The target is a zinc finger protein of the DksA/TraR C4 type from Campylobacterales, and the sequence used may represent just one domain of it. The site considered here is a largely helical surface, with a few loop residues, that mixes nonpolar, polar and charged side chains.

Target sequence: MYKKEQLSIQTQLTQELAFVNAYIDKVESYSAITAPESSLGTILSEQTPSDLELKRSYVKKRKLLLFLGKLPDVKSFLCTSCKEIIDLERLLLMPKASYCTTCASN

Starting binder sequence: SSANRILIFFLLADLLIDMDEADEDEEGDDEYDSHYLDQLERLRDLIEEEIRESGGSRRRMYRSRLDEVQRKIDIVERRKRRRRQ

The starting binder, a minibinder of 85 residues, could not be placed on the target with confidence. Each variant was made from the best design so far, called the working design, and compared with it. All structures and binding effects here are computed estimates, still to be checked by experiment.

## Variant 1: F10M and H35R

F10M in the binder's first helix and H35R in its second together lowered predicted affinity. Flexible side chains replaced two rings, but the binder had no reliable placement before or after, so contacts could not explain the drop.

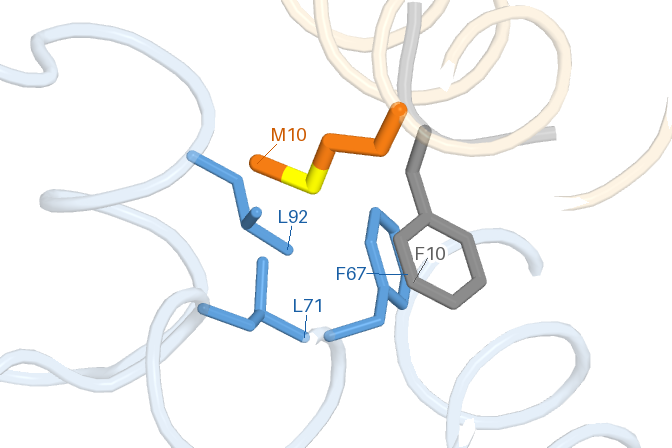
F10M near target Phe67, Leu71 and Leu92, with the old binder overlaid on the new pose (old side chain gray, new one orange, target residues blue). In every panel, a dashed line is a polar contact in that particular model; the description keeps to bonds found in a majority of the models.

## Variant 2: A3K and F9Y

With A3K and F9Y, both in the first helix, the modelled interaction stayed about the same. The added positive charge and ring hydroxyl left the binding position uncertain, and neither was kept.

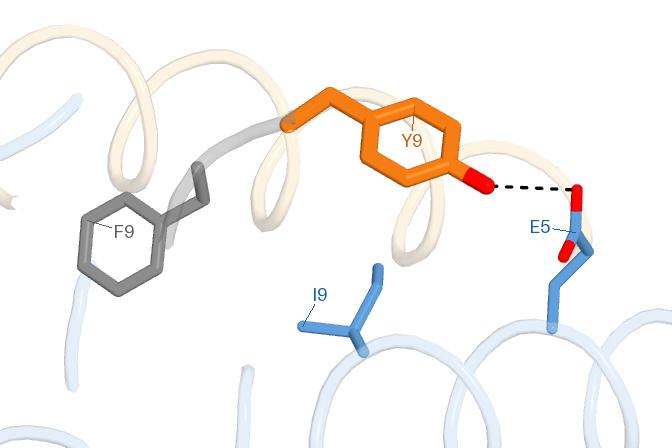
F9Y near target Glu5 and Ile9, with the old binder overlaid on the new pose.

## Variant 3: E27N

The loop mutation E27N left predicted affinity essentially unchanged. Removing this negative charge did not settle the binder on the target, and the starting sequence remained the working design.

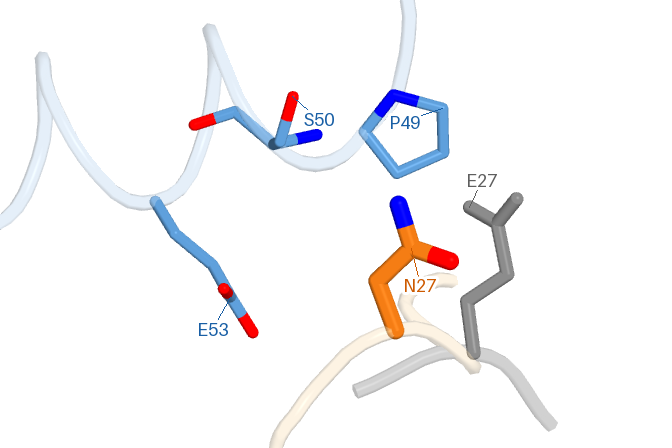
E27N beside target Pro49, Ser50 and Glu53.

## Variant 4: H35K and R42L

H35K and R42L, in the second helix, weakened the modelled interaction. One added a positive charge and the other removed one. With the placement still unresolved, no contact could be blamed, and both were dropped.

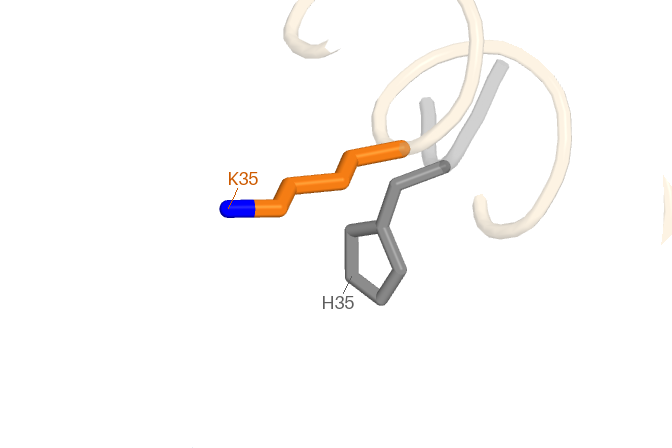
H35K, with the old binder overlaid on the new pose and no target residue close enough to draw.

## Variant 5: D14L

D14L, in the first helix, raised predicted affinity. The binder now took up a well-defined position, with Leu14 against the target's Lys60, Lys63, Leu64 and Phe67.

Two lysines might seem good neighbors for aspartate, but a lysine's charge sits at the tip of a long hydrocarbon stem. Those stems, together with the leucine and phenylalanine, probably formed a greasy patch where leucine was easier to bury than a carboxylate. This variant became the working design.

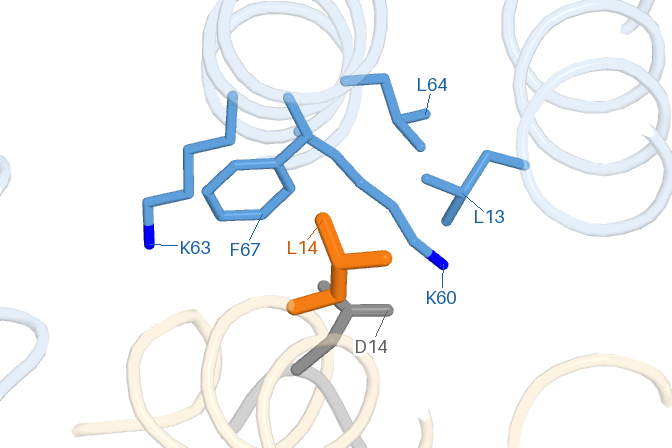
D14L among target Leu13, Lys60, Lys63, Leu64 and Phe67.

## Variant 6: D18N

Predicted affinity fell sharply with D18N, in the loop after the first helix. Binder Asp18 had formed a salt bridge with target Lys63, and the variant could no longer be positioned reliably. Asparagine is similar in shape but neutral, which suggested that the charge mattered here. Asp18 was retained.

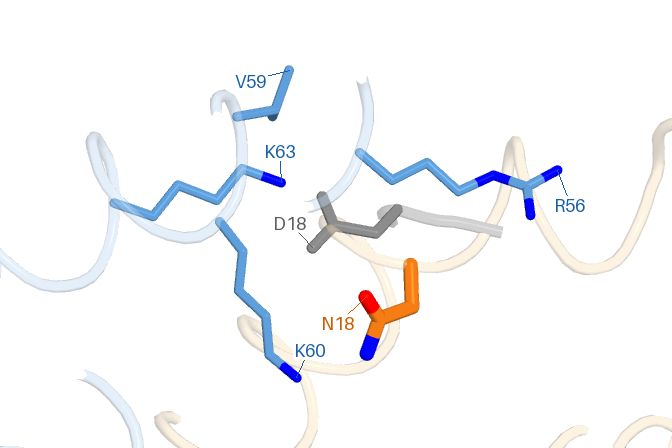
D18N near target Arg56, Lys60 and Lys63, with the variant overlaid on the earlier pose.

## Variant 7: E27S and R58F

Combining E27S in the loop with R58F in the third helix made little difference to the modelled interaction. Binder Glu27 had lacked a consistent partner, and serine only grazed target Pro49. At binder position 58, a salt bridge to target Glu84 gave way to ring packing against the same residue. The changes may have been minor or may have offset each other, and neither was adopted.

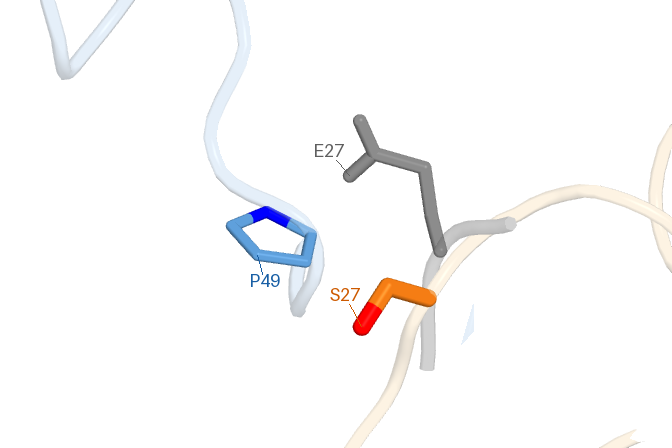
E27S beside target Pro49.

## Variant 8: H35R

On its own, H35R in the second helix made the modelled interaction weaker. Binder His35 had hydrogen-bonded to target Glu16 while resting against both Glu16 and Phe19. With arginine, the placement became uncertain.

A positive charge near a glutamate looks attractive, but the compact ring probably supplied a fit that a long, flexible chain could not. The earlier variants with arginine or lysine here agreed with that reading, although each carried a second mutation. His35 stayed.

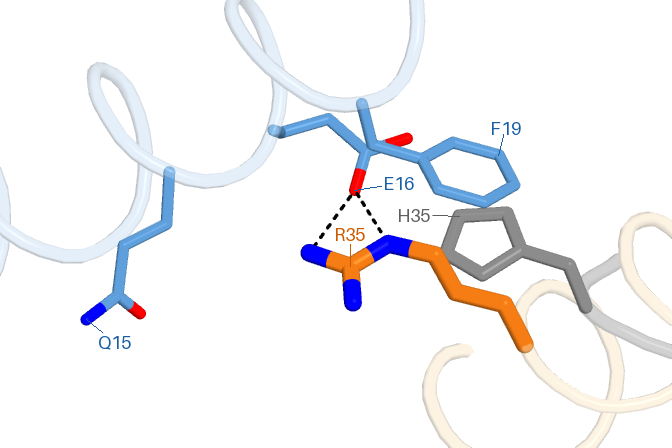
H35R near target Gln15, Glu16 and Phe19.

## Variant 9: F10Y and Y32F

F10Y in the first helix and Y32F in the second gave much lower predicted affinity. Binder Phe10 had sat among the target's Ile9, Leu13, Phe67, Leu71 and Phe77, while binder Tyr32 had lain against target Tyr23 and Glu53. Adding a hydroxyl to one ring and removing it from the other left no dependable binding position. This variant alone could not apportion the loss, and it was discarded.

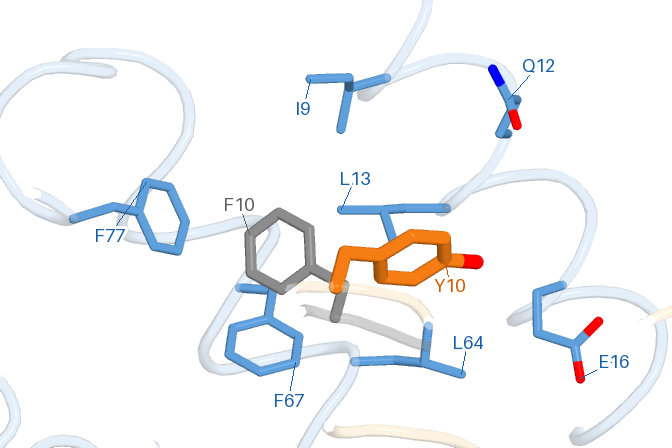
F10Y among target residues including Ile9, Leu13, Phe67 and Phe77.

## Variant 10: F10Y

The modelled interaction weakened with F10Y alone. Tyrosine kept contact with target Leu13 and Phe67 and reached Leu64, but lost Ile9, Leu71 and Phe77. Binder Phe9 also gained a contact with target Phe67. A hydroxyl is costly to bury without a partner, and it probably displaced the ring within this nonpolar pocket. The mutation was rejected.

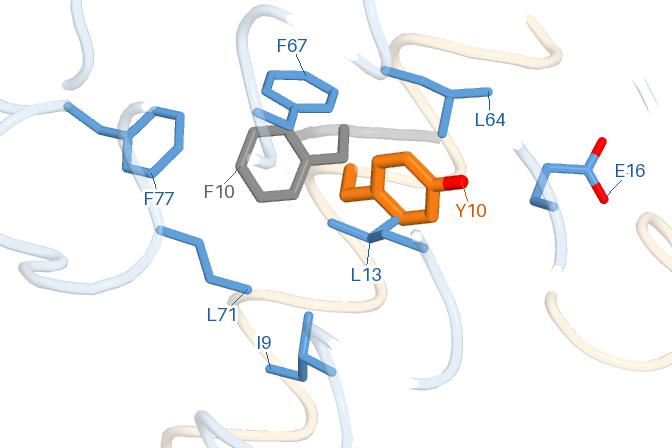
F10Y with target Ile9, Leu13, Leu64, Phe67, Leu71 and Phe77.

## Variant 11: Q39R

Q39R, in the second helix, lowered predicted affinity. Binder Gln39 had only brushed target Glu16 and Lys60, whereas arginine made a salt bridge with Glu16. Binder Glu27 and Tyr32 also gained packing against target Pro49 and Phe19, respectively.

However, hydrogen bonds disappeared between the binder's Ala13 backbone and target Lys63, and between binder Arg42 and target Gln12. Accommodating arginine may have cost more than its salt bridge returned. Gln39 was retained.

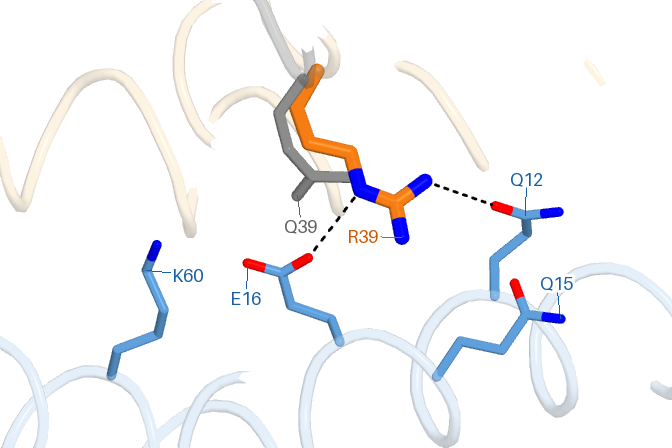
Q39R near target Gln12, Gln15, Glu16 and Lys60.

## Variant 12: F10I

With F10I, in the first helix, the modelled interaction became much stronger. Isoleucine held on to target Leu13, Phe67 and Phe77 while giving up Ile9 and Leu71, and binder Tyr32 lost contact with target Glu53. The gains appeared along the first helix, where binder Ile6 now met target Phe77 and Leu78, and binder Phe9 reached target Leu91.

The smaller, branched side chain probably let the whole helix seat better, so its neighbors benefited. F10I joined D14L in the working design.

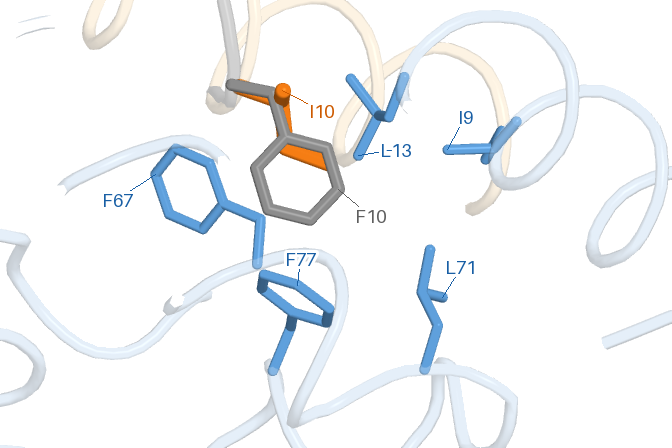
F10I among target Ile9, Leu13, Phe67, Leu71 and Phe77.

## Variant 13: Y32F

Predicted affinity was lower with Y32F alone. In the binder's second helix, Tyr32 had rested against target Tyr23; phenylalanine lost that contact and made only a glancing one with Phe19. The hydroxyl may have helped orient the ring, though no hydrogen bond was identified to support this. Tyr32 stayed.

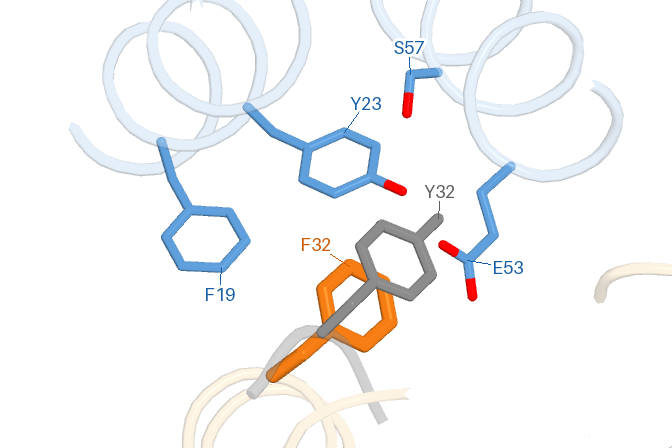
Y32F near target Phe19, Tyr23, Glu53 and Ser57.

## Variant 14: A3Q and I8V

A3Q and I8V, both in the first helix, strengthened the modelled interaction. Binder Ala3 had touched target Glu5, whereas glutamine just grazed target Ile9. Neither side chain at binder position 8 had a lasting contact, and binder Ile6 lost its packing with target Leu78. These contacts did not explain the gain, and neither mutation could be credited alone. Both entered the working design.

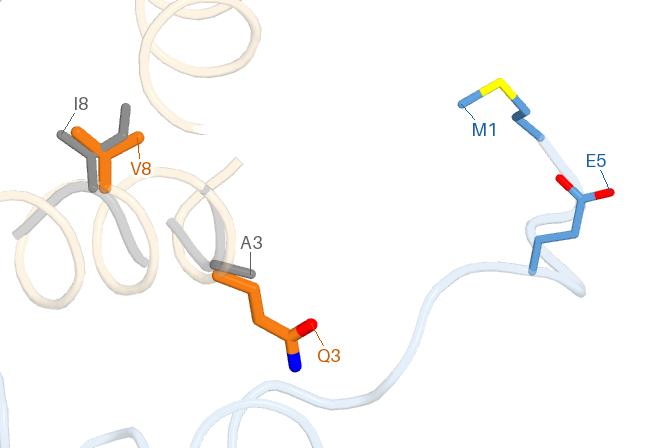
A3Q and I8V, with target Met1 and Glu5.

## Variant 15: S2I and Q39N

Pairing S2I in the first helix with Q39N in the second reduced predicted affinity. Binder Ser2 had no regular partner, and isoleucine added packing against target Leu78. Binder Gln39, by now hydrogen-bonded to both target Glu16 and Lys60, became an asparagine that bonded only to Glu16. The shorter amide may have been unable to span the pair, though its effect was not isolated. Neither mutation was kept.

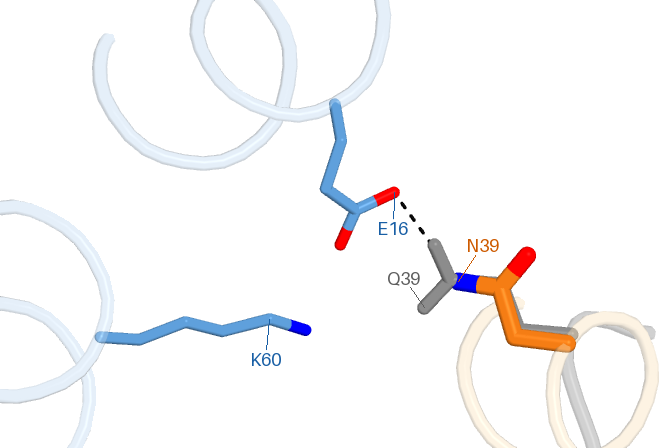
Q39N beside target Glu16 and Lys60.

## Variant 16: Q3L and A22E

The modelled interaction was far weaker with Q3L in the first helix and A22E in the loop. Leucine replaced a marginal contact with packing against target Glu5, Gln6 and Ile9, while binder position 22 remained without a steady partner.

Elsewhere, binder Asp23 and Glu31 lost their salt bridges to target Arg56 and Lys26, respectively, and binder Asp29 left target Tyr23. Another negative charge may have disturbed this acidic loop, or the leucine may have shifted the binder. Both were dropped.

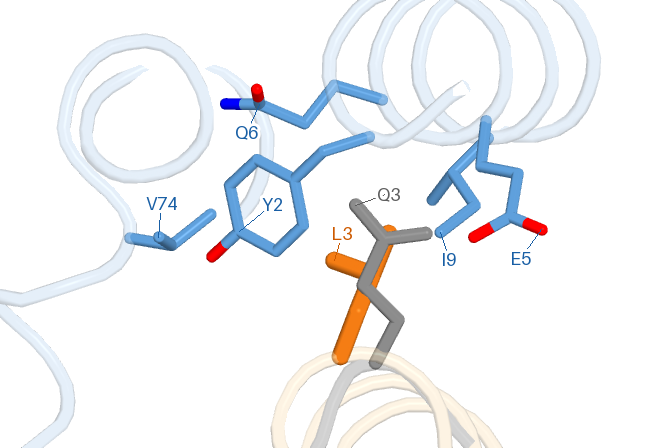
Q3L near target residues including Glu5, Gln6 and Ile9.

## Variant 17: I10V and G28H

I10V in the first helix and G28H in the loop brought predicted affinity down. Valine touched the same target residues as isoleucine: Leu13, Phe67 and Phe77. Where glycine had barely reached target Glu53, histidine lay against it and hydrogen-bonded to it and to target Tyr23. Binder Asp29 lost contact with Tyr23, while binder Asp33 moved out of an unfavorable approach to Glu53.

Much of this looked helpful, so the contacts left the result unexplained. Poorer pocket filling by valine or the loss of glycine's flexibility were possibilities. The working design stood.

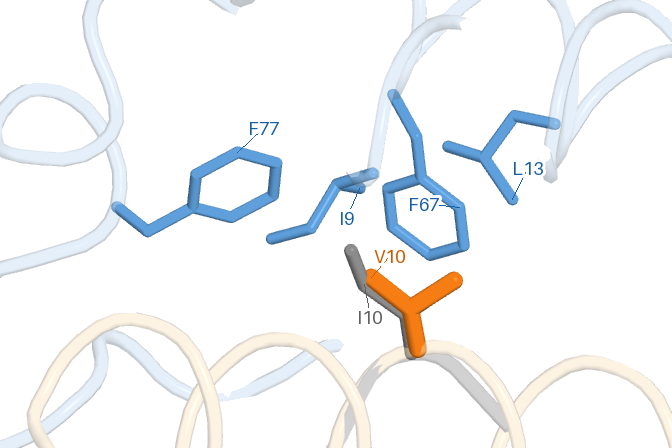
I10V among target Ile9, Leu13, Phe67 and Phe77.

## Variant 18: I6V and Q39Y

A large drop in predicted affinity followed I6V in the first helix and Q39Y in the second. Binder Ile6 had nestled against target Val74, Phe77 and Ile85, but valine found no stable contact. At binder position 39, hydrogen bonds to target Glu16 and Lys60 gave way to packing against target Gln12.

The binder shifted: its Tyr32 gained target Phe19, but its Phe9, Ala13 and Leu14 lost target Leu91, Leu88 and Lys60, respectively. Either the shorter side chain or the bulky ring could have unseated it, and neither was carried forward.

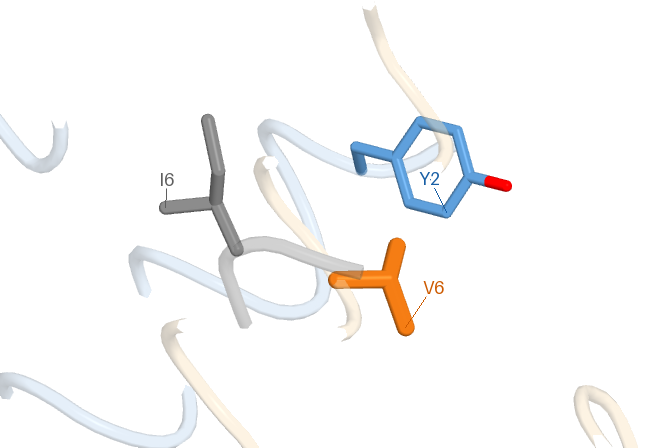
I6V near target Tyr2, with the old binder overlaid on the new pose.

## Variant 19: N4Y and D18Y

N4Y in the first helix and D18Y in the loop greatly weakened the modelled interaction. Binder Asn4 had been only lightly in touch with target Gln6, and binder Asp18, by this stage, with target Arg56 and Lys60. With the tyrosines, no trustworthy placement remained. Such faint contacts hardly explained the loss, but, as with D18N, a negative charge had been removed near a basic patch. The pair was rejected.

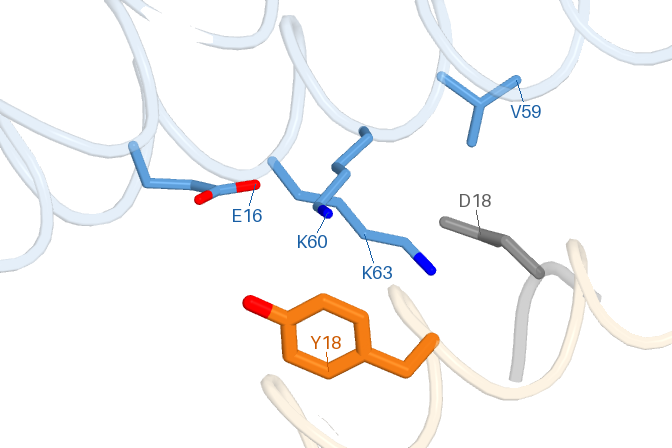
D18Y near target Glu16, Lys60 and Lys63, with the variant overlaid on the earlier pose.

## The resulting design and what the target wants

The best design was variant 14, carrying A3Q, I8V, F10I and D14L. Its predicted affinity was far higher than that of the starting binder, and its interface was modelled with confidence.

Final binder sequence: SSQNRILVFILLALLLIDMDEADEDEEGDDEYDSHYLDQLERLRDLIEEEIRESGGSRRRMYRSRLDEVQRKIDIVERRKRRRRQ

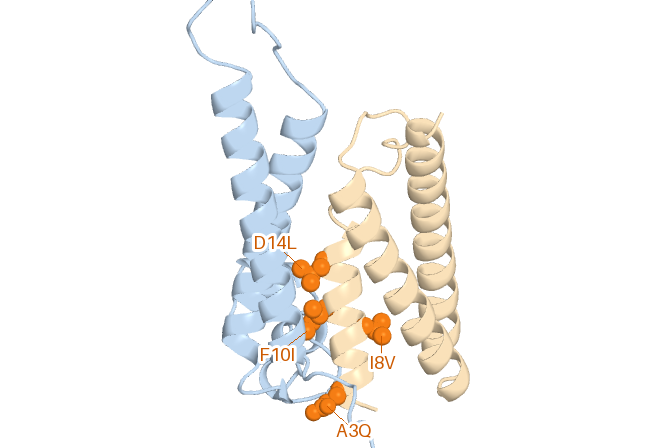
The final complex, with the target in pale blue, the binder in pale orange and side chains that differ from the start as orange spheres.

The predictions favored a nonpolar face on the binder's first helix. Leu14 covered target Leu64, Phe67 and the neighboring lysines, and Ile10 suited the pocket of target Leu13, Phe67 and Phe77 better than an aromatic ring did. Binder Ile6, Phe9 and Ala13 extended this face across target Val74, Ile85, Leu88 and Leu91.

Around that core, the models favored polar side chains of suitable shape and reach: binder His35 against target Glu16 and Phe19, Gln39 between target Glu16 and Lys60, and Tyr32 against target Tyr23. They also favored keeping binder Asp18 near the target's basic patch. Salt bridges completed the interface, linking binder Asp23 to target Arg56, binder Asp29 and Glu31 to target Lys26, and binder Arg5 and Arg58 to target Glu84, though the Arg58 bridge appeared replaceable.

The changes to avoid, on these predictions, were aspartate at binder position 14, tyrosine at 10, a neutral residue at 18, phenylalanine at 32, and arginine at 35 or 39. Shortening Ile6 or Ile10 was also suspect, but was tested only alongside other mutations. Throughout, a new local contact was no guarantee of higher predicted affinity, especially when established contacts were lost elsewhere.